# Nanobody variants against exodeoxyribonuclease 7 small subunit

Target, exodeoxyribonuclease 7 small subunit: MSEEQPTFEENLATLETIVAQLEQGDIPLEQALTQFQKGVALSKELQTTLQDAEKTLTTMMNDSDQEVAFETPQGGTGDAD

Starting nanobody (numbered sequentially, not by an antibody scheme): QLQLVESGGGLVQAGGSLRLSCTASGFDLWLGWFRQGPGKEREFVASIGAAVPTTYYADSVKGRFTISRDNAKNTLYLQMNSLKSEDTAVYYCATAVDTGYSMRSVEAYDYWGKGTRVTVSS

Folding the sequences together gives this model.
């Protein structure tokens, strides 16, 4: 199974398209339900990507704080993953 | 049931311009142009979001081709300038109804037109 993975930006643009189409309301009901389901799934995927990015950023911040805190008062490492 | 009809193909001299049109009976998530040259697989040319201005282009056509759309008419366009002999191909319009694939890949597109032939003579 070979495929190009969509970028975050492609997925966000796709979600924006789905929302715009649903807001217009000029598509058949069956198609609207299908697009709504795709929008919910895509929104969850984007949320997961953002949560992973936040975890990565937190880890990078903890590495920086750990370097500094190691030289100053022992505050501890309660932020570390 | 989506139906896509391309038009605007023809014979043009190198360096010339051509504008392709594609009308659809309905609307989807992404609209794209692909092409298939003699003895080659279908390849990506350009795509545009159906309700957003985001566009993508193949490197081989950047700066020469412009994709656009008219939502009121459910019409997709490809303006092709500075045409080269290697642009000779059958051009297909396509629309994507699904997610999970890059909108620059053939696999993202579910409905295809029959194609319009573009021949660029040297």
């Amino acid at each position: 199974m070979s495929e190009e993975q969509p970028t975050f930006e492609e997925n966000l643009a796709t979600l924006e398209t789905i929302v715009a189409q649903l807001e217009q309301g000029d598509i058949p009901l069956e198609q609207a339900l299908t697009q709504f389901q795709k929008g919910v799934a895509l929104s969850k995927e984007l949320q997961t990507t953002l949560q992973d990015a936040e975890k990565t950023l937190t880890t990078m911040m903890n590495d920086s704080d750990q370097e500094v805190a190691f030289e100053t008062p022992q505050g501890g490492t309660g932020d570390a993953d | 049931q989506l139906q896509l009809v391309e038009s605007g193909g023809g014979l043009v001299q190198a360096g010339g311009s051509l504008r392709l049109s594609c009308t659809a009976s309905g609307f989807d998530l992404w609209l794209g142009w692909f092409r298939q040259g003699p003895g080659k697989e279908r390849e990506f040319v350009a795509s545009i979001g159906a309700a957003v201005p985001t566009t993508y282009y193949a490197d081989s056509v950047k700066g020469r081709f412009t994709i656009s759309r008219d939502n009121a008419k459910n019409t997709l366009y490809l303006q092709m300038n500075s045409l080269k002999s290697e642009d000779t191909a059958v051009y297909y319009c396509a629309t994507a109804v699904d997610t999970g694939y890059s909108m620059r890949s053939v696999e993202a597109y579910d409905y295809w037109g029959k194609g319009t032939r573009v021949t660029v003579s040297s």

All structures and binding effects described here are computed predictions, not laboratory measurements.

1. The first mutant changes the nanobody's threonine 54 to glycine, tyrosine 56 to aspartate and glutamate 107 to arginine, and is predicted to bind more weakly than the starting design, which remains the baseline. In the baseline, Thr54 rests against target Ala13 and Tyr56 against target Glu10, while Glu107 has no stable contact. The mutant cannot be placed reliably on the target. Removing the threonine side chain and putting an acid near Glu10 are both plausible costs.

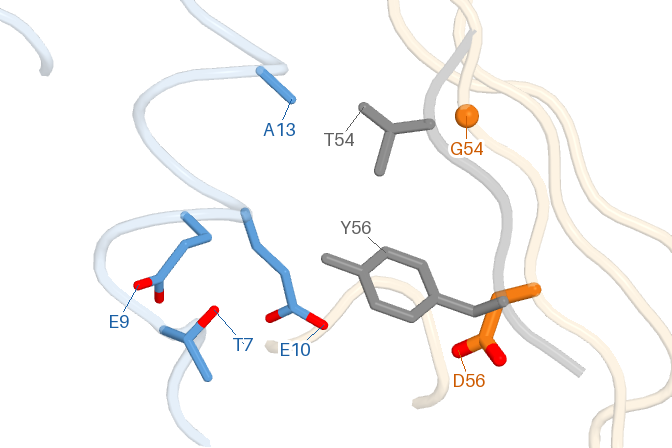
Tyrosine 56 to aspartate and threonine 54 to glycine, with old side chains in gray, new ones in orange, and target Thr7, Glu9, Glu10 and Ala13 in blue. The close-ups each come from a single predicted structure, whose polar contacts are dashed; only those that persist from model to model count as bonds in the text.

2. Serine 102 to asparagine is predicted to be tolerated, with no clear gain, and is not kept. Ser102, in CDR3, lies against target Glu4, shares a backbone hydrogen bond with it, and also hydrogen bonds to target Glu10. Asn102 instead bonds to the backbone of target Glu3, so one polar arrangement appears to substitute for another.

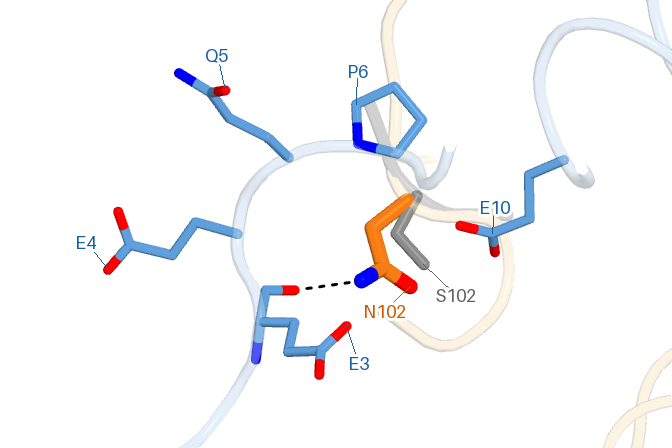
Serine 102 to asparagine, beside target Glu3, Glu4, Gln5, Pro6 and Glu10.

3. Changing glycine 100 to phenylalanine leaves predicted binding about the same, and the baseline stands. Gly100 grazes target Glu4 and Pro6, and the much larger Phe100 only brushes Gln5 and Pro6. Binder Val52 also loses contact with target Ala13. The ring seems to find no pocket to fill.

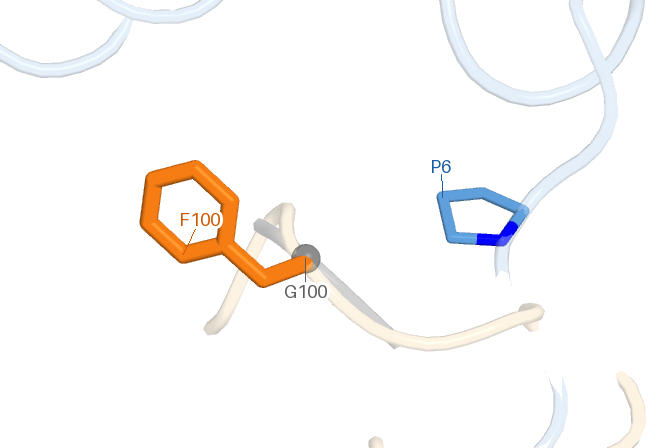
Glycine 100 to phenylalanine, near target Pro6.

4. Together, aspartate 28 to proline, valine 97 to threonine and serine 105 to threonine are predicted to be advantageous, and this mutant becomes the baseline. The mutated positions keep their contacts: backbone hydrogen bonds from 28 to target Gln21 and from 97 to target Lys38, and packing between 105 and target Glu4. What changes is binder Phe27, which now settles onto the target loop of Asp26, Ile27 and Pro28. Proline may stiffen CDR1 in a shape that presents the neighbouring ring, although the mutations are not tested separately.

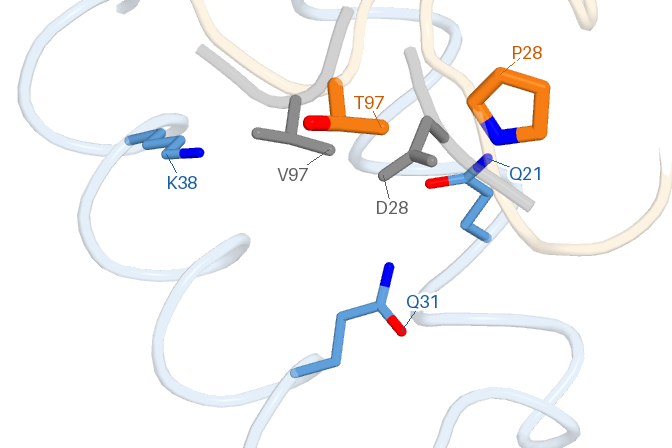
Aspartate 28 to proline and valine 97 to threonine, with target Gln21, Gln31 and Lys38.

5. Proline 28 to glutamate, paired with serine 102 to glutamine, is predicted to be damaging, and both are dropped. Glu28 retains the backbone bond to target Gln21. Gln102 spreads over target Glu4, Gln5, Pro6 and Glu10, exchanging serine's hydrogen bond to Glu10 for one to the Gln5 backbone. Meanwhile, binder Phe27 loses target Pro28 and binder Val52 loses target Ala13, which may outweigh the wider reach of the glutamine.

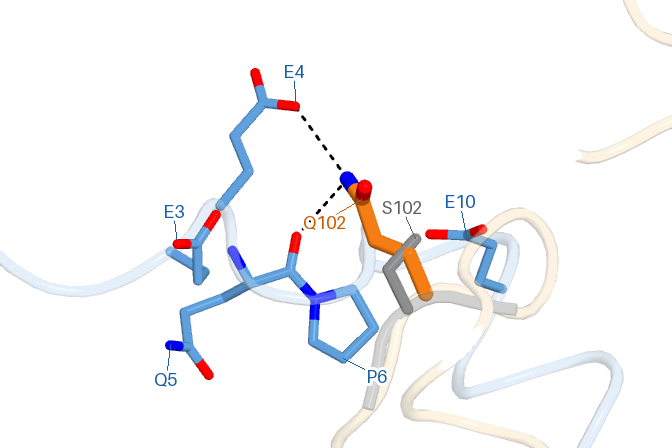
Serine 102 to glutamine, alongside target Glu3, Glu4, Gln5, Pro6 and Glu10.

6. A mutant combining leucine 29 to histidine, tyrosine 56 to valine and glutamate 107 to asparagine is predicted to bind far more weakly and is set aside. Baseline Leu29 sits against Thr14 and Ile18 on a target helix, Tyr56 meets target Glu10, and Glu107 has no lasting partner. No dependable bound structure emerges for the mutant, so disrupted packing at 29 and 56 is only a likely explanation.

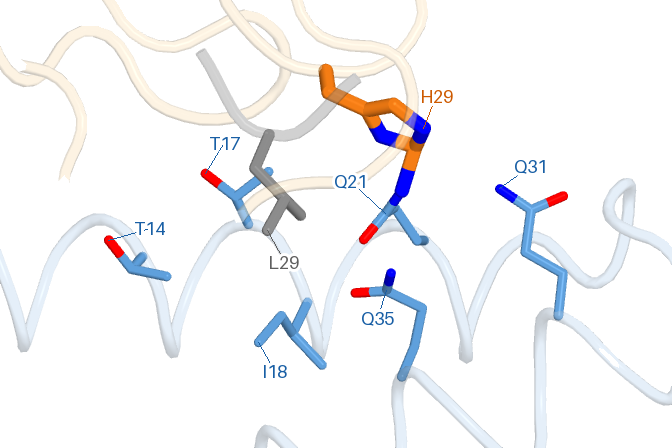
Leucine 29 to histidine, among target Thr14, Thr17, Ile18, Gln21, Gln31 and Gln35.

7. Mutating aspartate 98 to proline and threonine 105 to tyrosine is predicted to be damaging, leaving the baseline as it is. Asp98 forms a salt bridge with target Lys38, whereas Pro98 leans on target Thr14. Tyr105 keeps the contact with target Glu4 and adds Glu3. Elsewhere, binder Leu29 gains target Gln35, but binder Val52 and Ser102 lose their packing against target Ala13 and Glu4, respectively. The lost charge pair or a reshaped CDR3 could contribute.

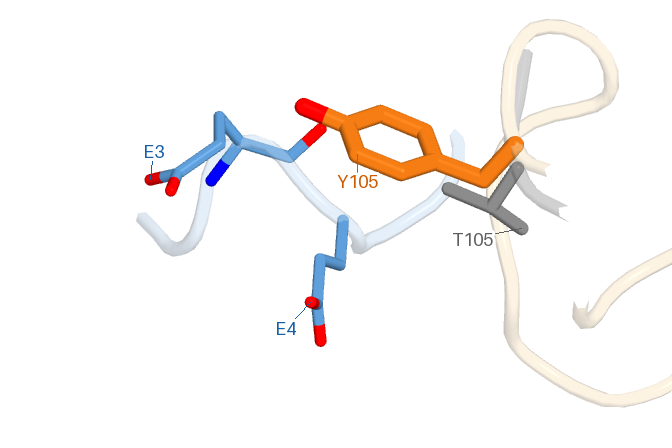
Threonine 105 to tyrosine, next to target Glu3 and Glu4.

8. With aspartate 98 to isoleucine and serine 102 to asparagine, the nanobody is predicted to bind more weakly, and neither mutation is kept. Ile98 gives up the salt bridge to target Lys38 and finds no steady replacement. Asn102 only skims the target's N-terminal stretch and Glu10, where serine packs against Glu4 and bonds to Glu10. Asparagine alone is tolerated in mutant 2, which points toward position 98, though that comparison uses an earlier baseline.

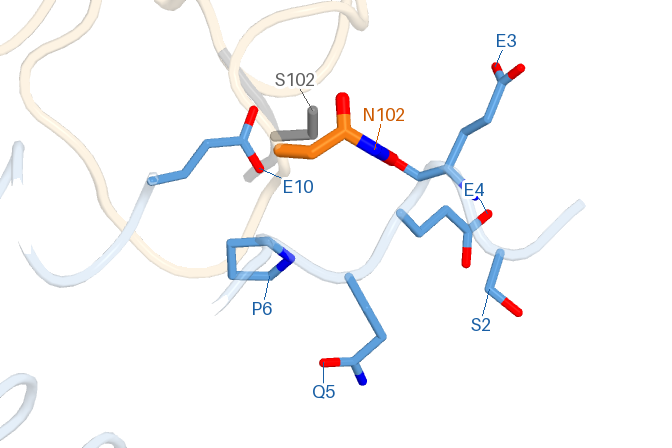
Serine 102 to asparagine, with target Ser2 through Pro6 and Glu10.

9. Glycine 100 to serine is predicted to be neutral and is not carried forward. Glycine lightly touches target Pro6, and serine extends this faint contact to Glu4 and Gln5. Binder Leu29 gains packing against target Gln35, while binder Asp98 loses its salt bridge to target Lys38. Either these changes offset each other, or the bridge itself matters less than mutants 7 and 8 suggest.

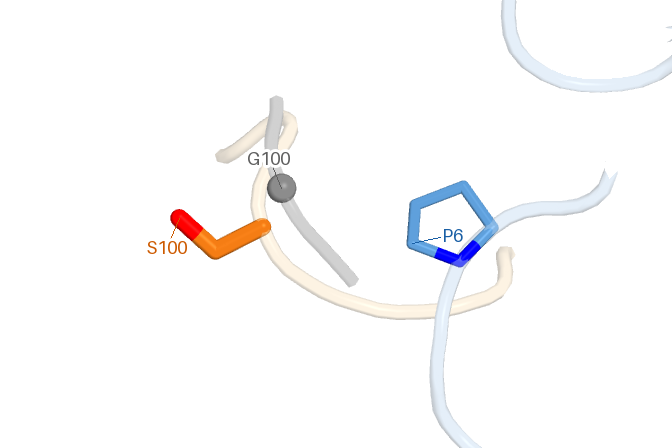
Glycine 100 to serine, near target Pro6.

10. Leucine 29 to threonine, alanine 50 to tyrosine and aspartate 98 to glutamine are jointly predicted to be severely damaging, so the baseline holds. Before mutation, Leu29 covers target Thr14 and Ile18, Ala50 just reaches target Thr17, and Asp98 pairs with target Lys38. The mutant's position on the target is uncertain. A shorter, more polar residue at 29, crowding at 50 and the missing charge at 98 are all possible causes.

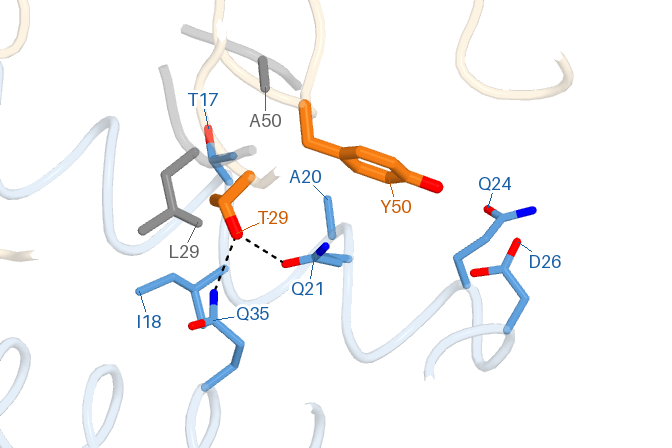
Leucine 29 to threonine and alanine 50 to tyrosine, with target Thr17, Ile18, Ala20, Gln21, Gln24, Asp26 and Gln35.

11. On its own, leucine 29 to histidine is predicted to be damaging, and leucine stays. His29 still meets target Thr14 and Ile18, and adds packing and a hydrogen bond with target Gln35, so the contacts alone do not explain the result. A polar imidazole may suit the surface around Ile18 less well than an aliphatic side chain. The decline is smaller than in mutant 6, implying that the other mutations there add to the harm.

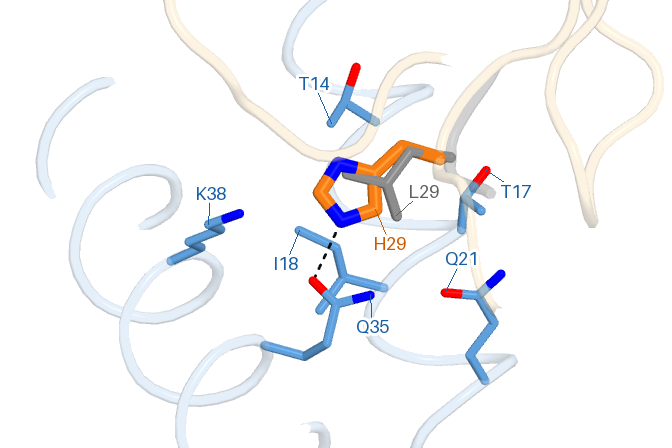
Leucine 29 to histidine, facing target Thr14, Thr17, Ile18, Gln21, Gln35 and Lys38.

12. This mutant carries threonine 54 to valine, glycine 100 to tyrosine and tyrosine 101 to glycine. It is predicted to bind more weakly and is discarded. Val54 rests on target Ala13 just as threonine does. Position 100 shifts its marginal contact from target Pro6 to Lys38, and position 101 goes from grazing target Glu4 and Pro6 to grazing only Pro6. These small differences explain little, but moving the flexible glycine along CDR3 may change the loop's shape.

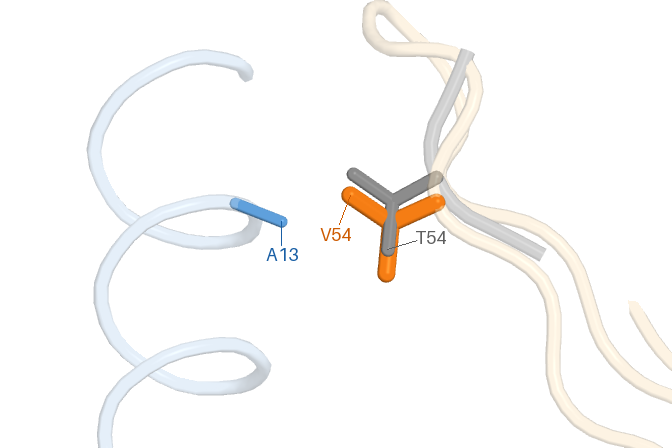
Threonine 54 to valine, beside target Ala13.

13. Mutating glycine 49 to alanine gives a nanobody that is predicted to bind more tightly, and it becomes the baseline. Gly49 has no consistent contact, while Ala49 just reaches target Ala13 and Thr17. The added methyl group may fill a small gap against the helix or steady the CDR2 backbone.

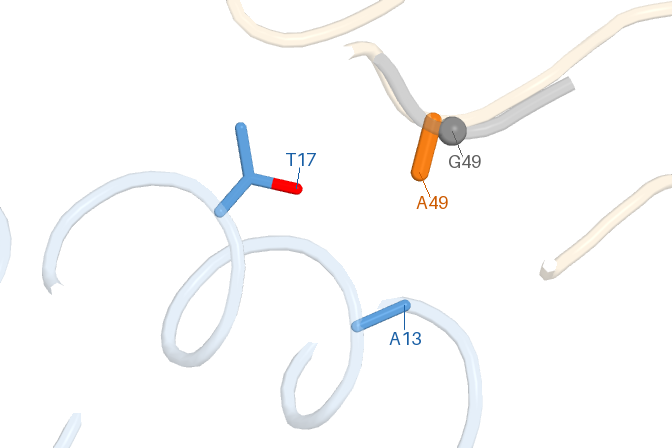
Glycine 49 to alanine, with target Ala13 and Thr17.

14. The combination of leucine 29 to phenylalanine, serine 102 to tyrosine and arginine 104 to asparagine is predicted to be highly damaging and is not adopted. In the baseline, Leu29 fits against target Thr14 and Ile18, Ser102 hydrogen bonds to the target's Glu4 backbone and to Glu10, and Arg104 forms a salt bridge with that same Glu10. The mutant has no trustworthy modelled placement. It probably suffers from losing polar partners for Glu10, from bulky rings in closely fitted sites, or from both.

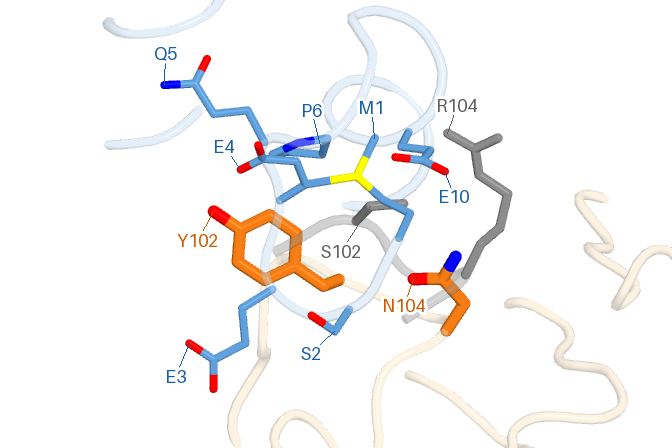
Serine 102 to tyrosine and arginine 104 to asparagine, with target Met1 through Pro6 and Glu10.

15. Threonine 97 to histidine with methionine 103 to proline is predicted to be advantageous, and both enter the baseline. His97 preserves the backbone hydrogen bond to target Lys38. Pro103, which lacks an amide hydrogen, packs against target Glu10 in place of methionine's backbone bond to it. Binder Tyr101 and Glu107 now also lie against target Glu4. CDR3 may be better arranged as a whole, but neither mutation can be credited alone.

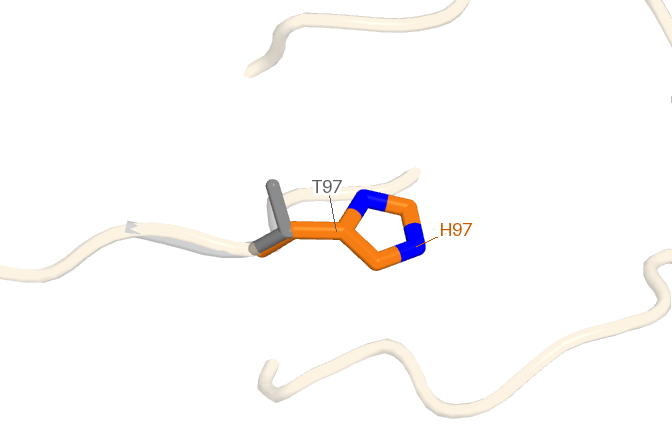
Threonine 97 to histidine, with no target residue near enough to be drawn.

16. When threonine 99 to tyrosine, serine 102 to proline and proline 103 to alanine are combined, the mutant is predicted to bind more weakly, and the baseline is unchanged. Tyr99 presses against target Lys38 and Leu42, which threonine only brushes, and Ala103 trades packing against target Glu10 for a backbone bond. Pro102 lies along target Glu4, Gln5 and Pro6 without serine's hydrogen bonds to Glu4 and Glu10, and binder Glu107 loses its packing against Glu4. The new packing may not repay the loss of serine's bonds.

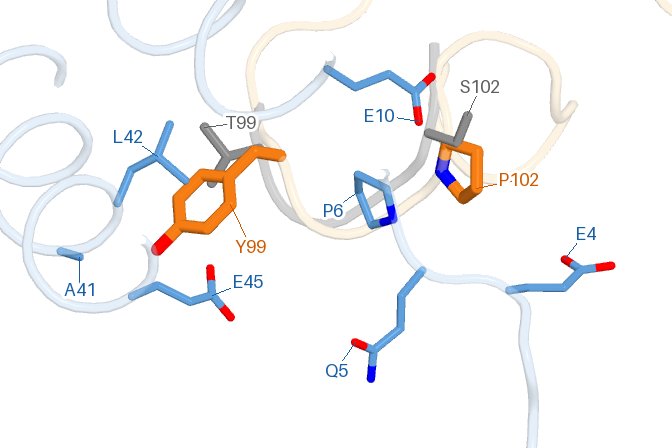
Serine 102 to proline and threonine 99 to tyrosine, with target Glu4, Gln5, Pro6, Glu10, Ala41, Leu42 and Glu45.

17. Phenylalanine 27 to serine plus leucine 29 to glycine is predicted to be severely damaging, and the pair is rejected. Phe27 spans target Gln21, Asp26, Ile27, Pro28 and Gln31, whereas Ser27 makes only glancing contact with Gln21 and Ile27. Gly29 gives up leucine's packing against target Thr14 and Ile18 and scarcely reaches Thr17. Stripping so much hydrophobic surface from CDR1 is the likely cause.

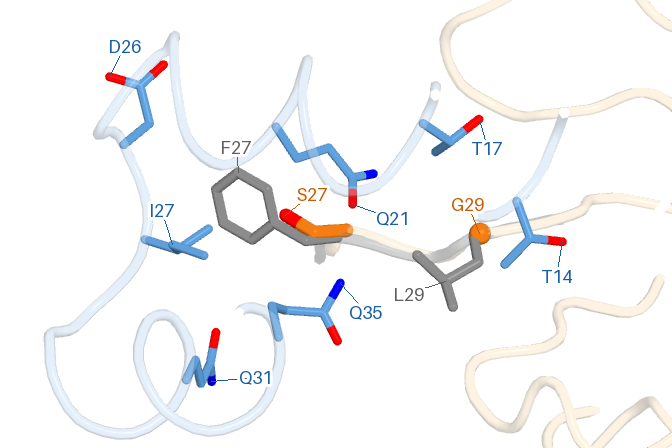
Phenylalanine 27 to serine and leucine 29 to glycine, with target Thr14, Thr17, Gln21, Asp26, Ile27, Gln31 and Gln35.

The best design overall is mutant 15, which is predicted to bind far more tightly than the start, with moderate confidence in its modelled interface. It carries aspartate 28 to proline, glycine 49 to alanine, valine 97 to histidine, methionine 103 to proline and serine 105 to threonine.

Final nanobody: QLQLVESGGGLVQAGGSLRLSCTASGFPLWLGWFRQGPGKEREFVASIAAAVPTTYYADSVKGRFTISRDNAKNTLYLQMNSLKSEDTAVYYCATAHDTGYSPRTVEAYDYWGKGTRVTVSS

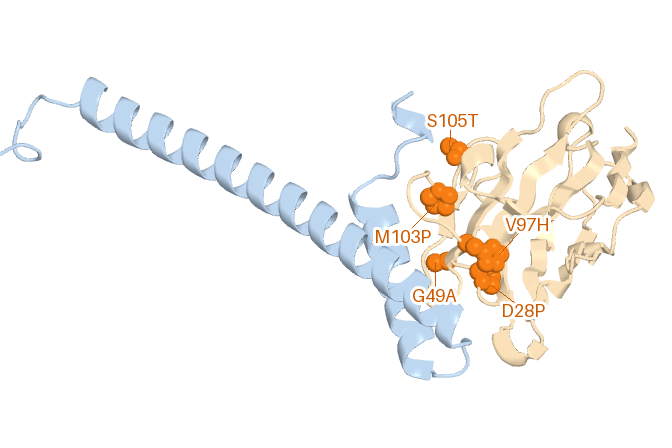
The final complex, with the target in pale blue, the nanobody in pale orange, and side chains that differ from the start as orange spheres.

Against this target, the predictions favor a hydrophobic CDR1: an aromatic ring at binder position 27 over the target's Asp26 to Pro28 loop, and leucine at 29 against target Thr14 and Ile18. Binder Trp30, Ala51, Val52 and Thr54 cover the target helix from Ala13 to Thr17, where alanine is preferred to glycine at binder position 49. The target's acidic Glu4 and Glu10 are served by a small hydrogen-bonding residue at binder position 102, a positive charge at 104, and packing from Tyr56, Tyr101 and Pro103. Aspartate at 98 is favored opposite target Lys38, although its salt bridge can lapse without a net predicted cost. Binder positions 28 and 97 bond through their backbones and keep those bonds with several different side chains. Prolines at 28 and 103 both occur in improved mutants, though only alongside other mutations.

The predictions disfavor histidine at 29, as well as combinations that shrink the CDR1 side chains or replace Tyr56, Asp98 or Arg104. Adding a side chain at 100 brings no predicted gain, and extra contacts alone are a poor reason to expect tighter binding.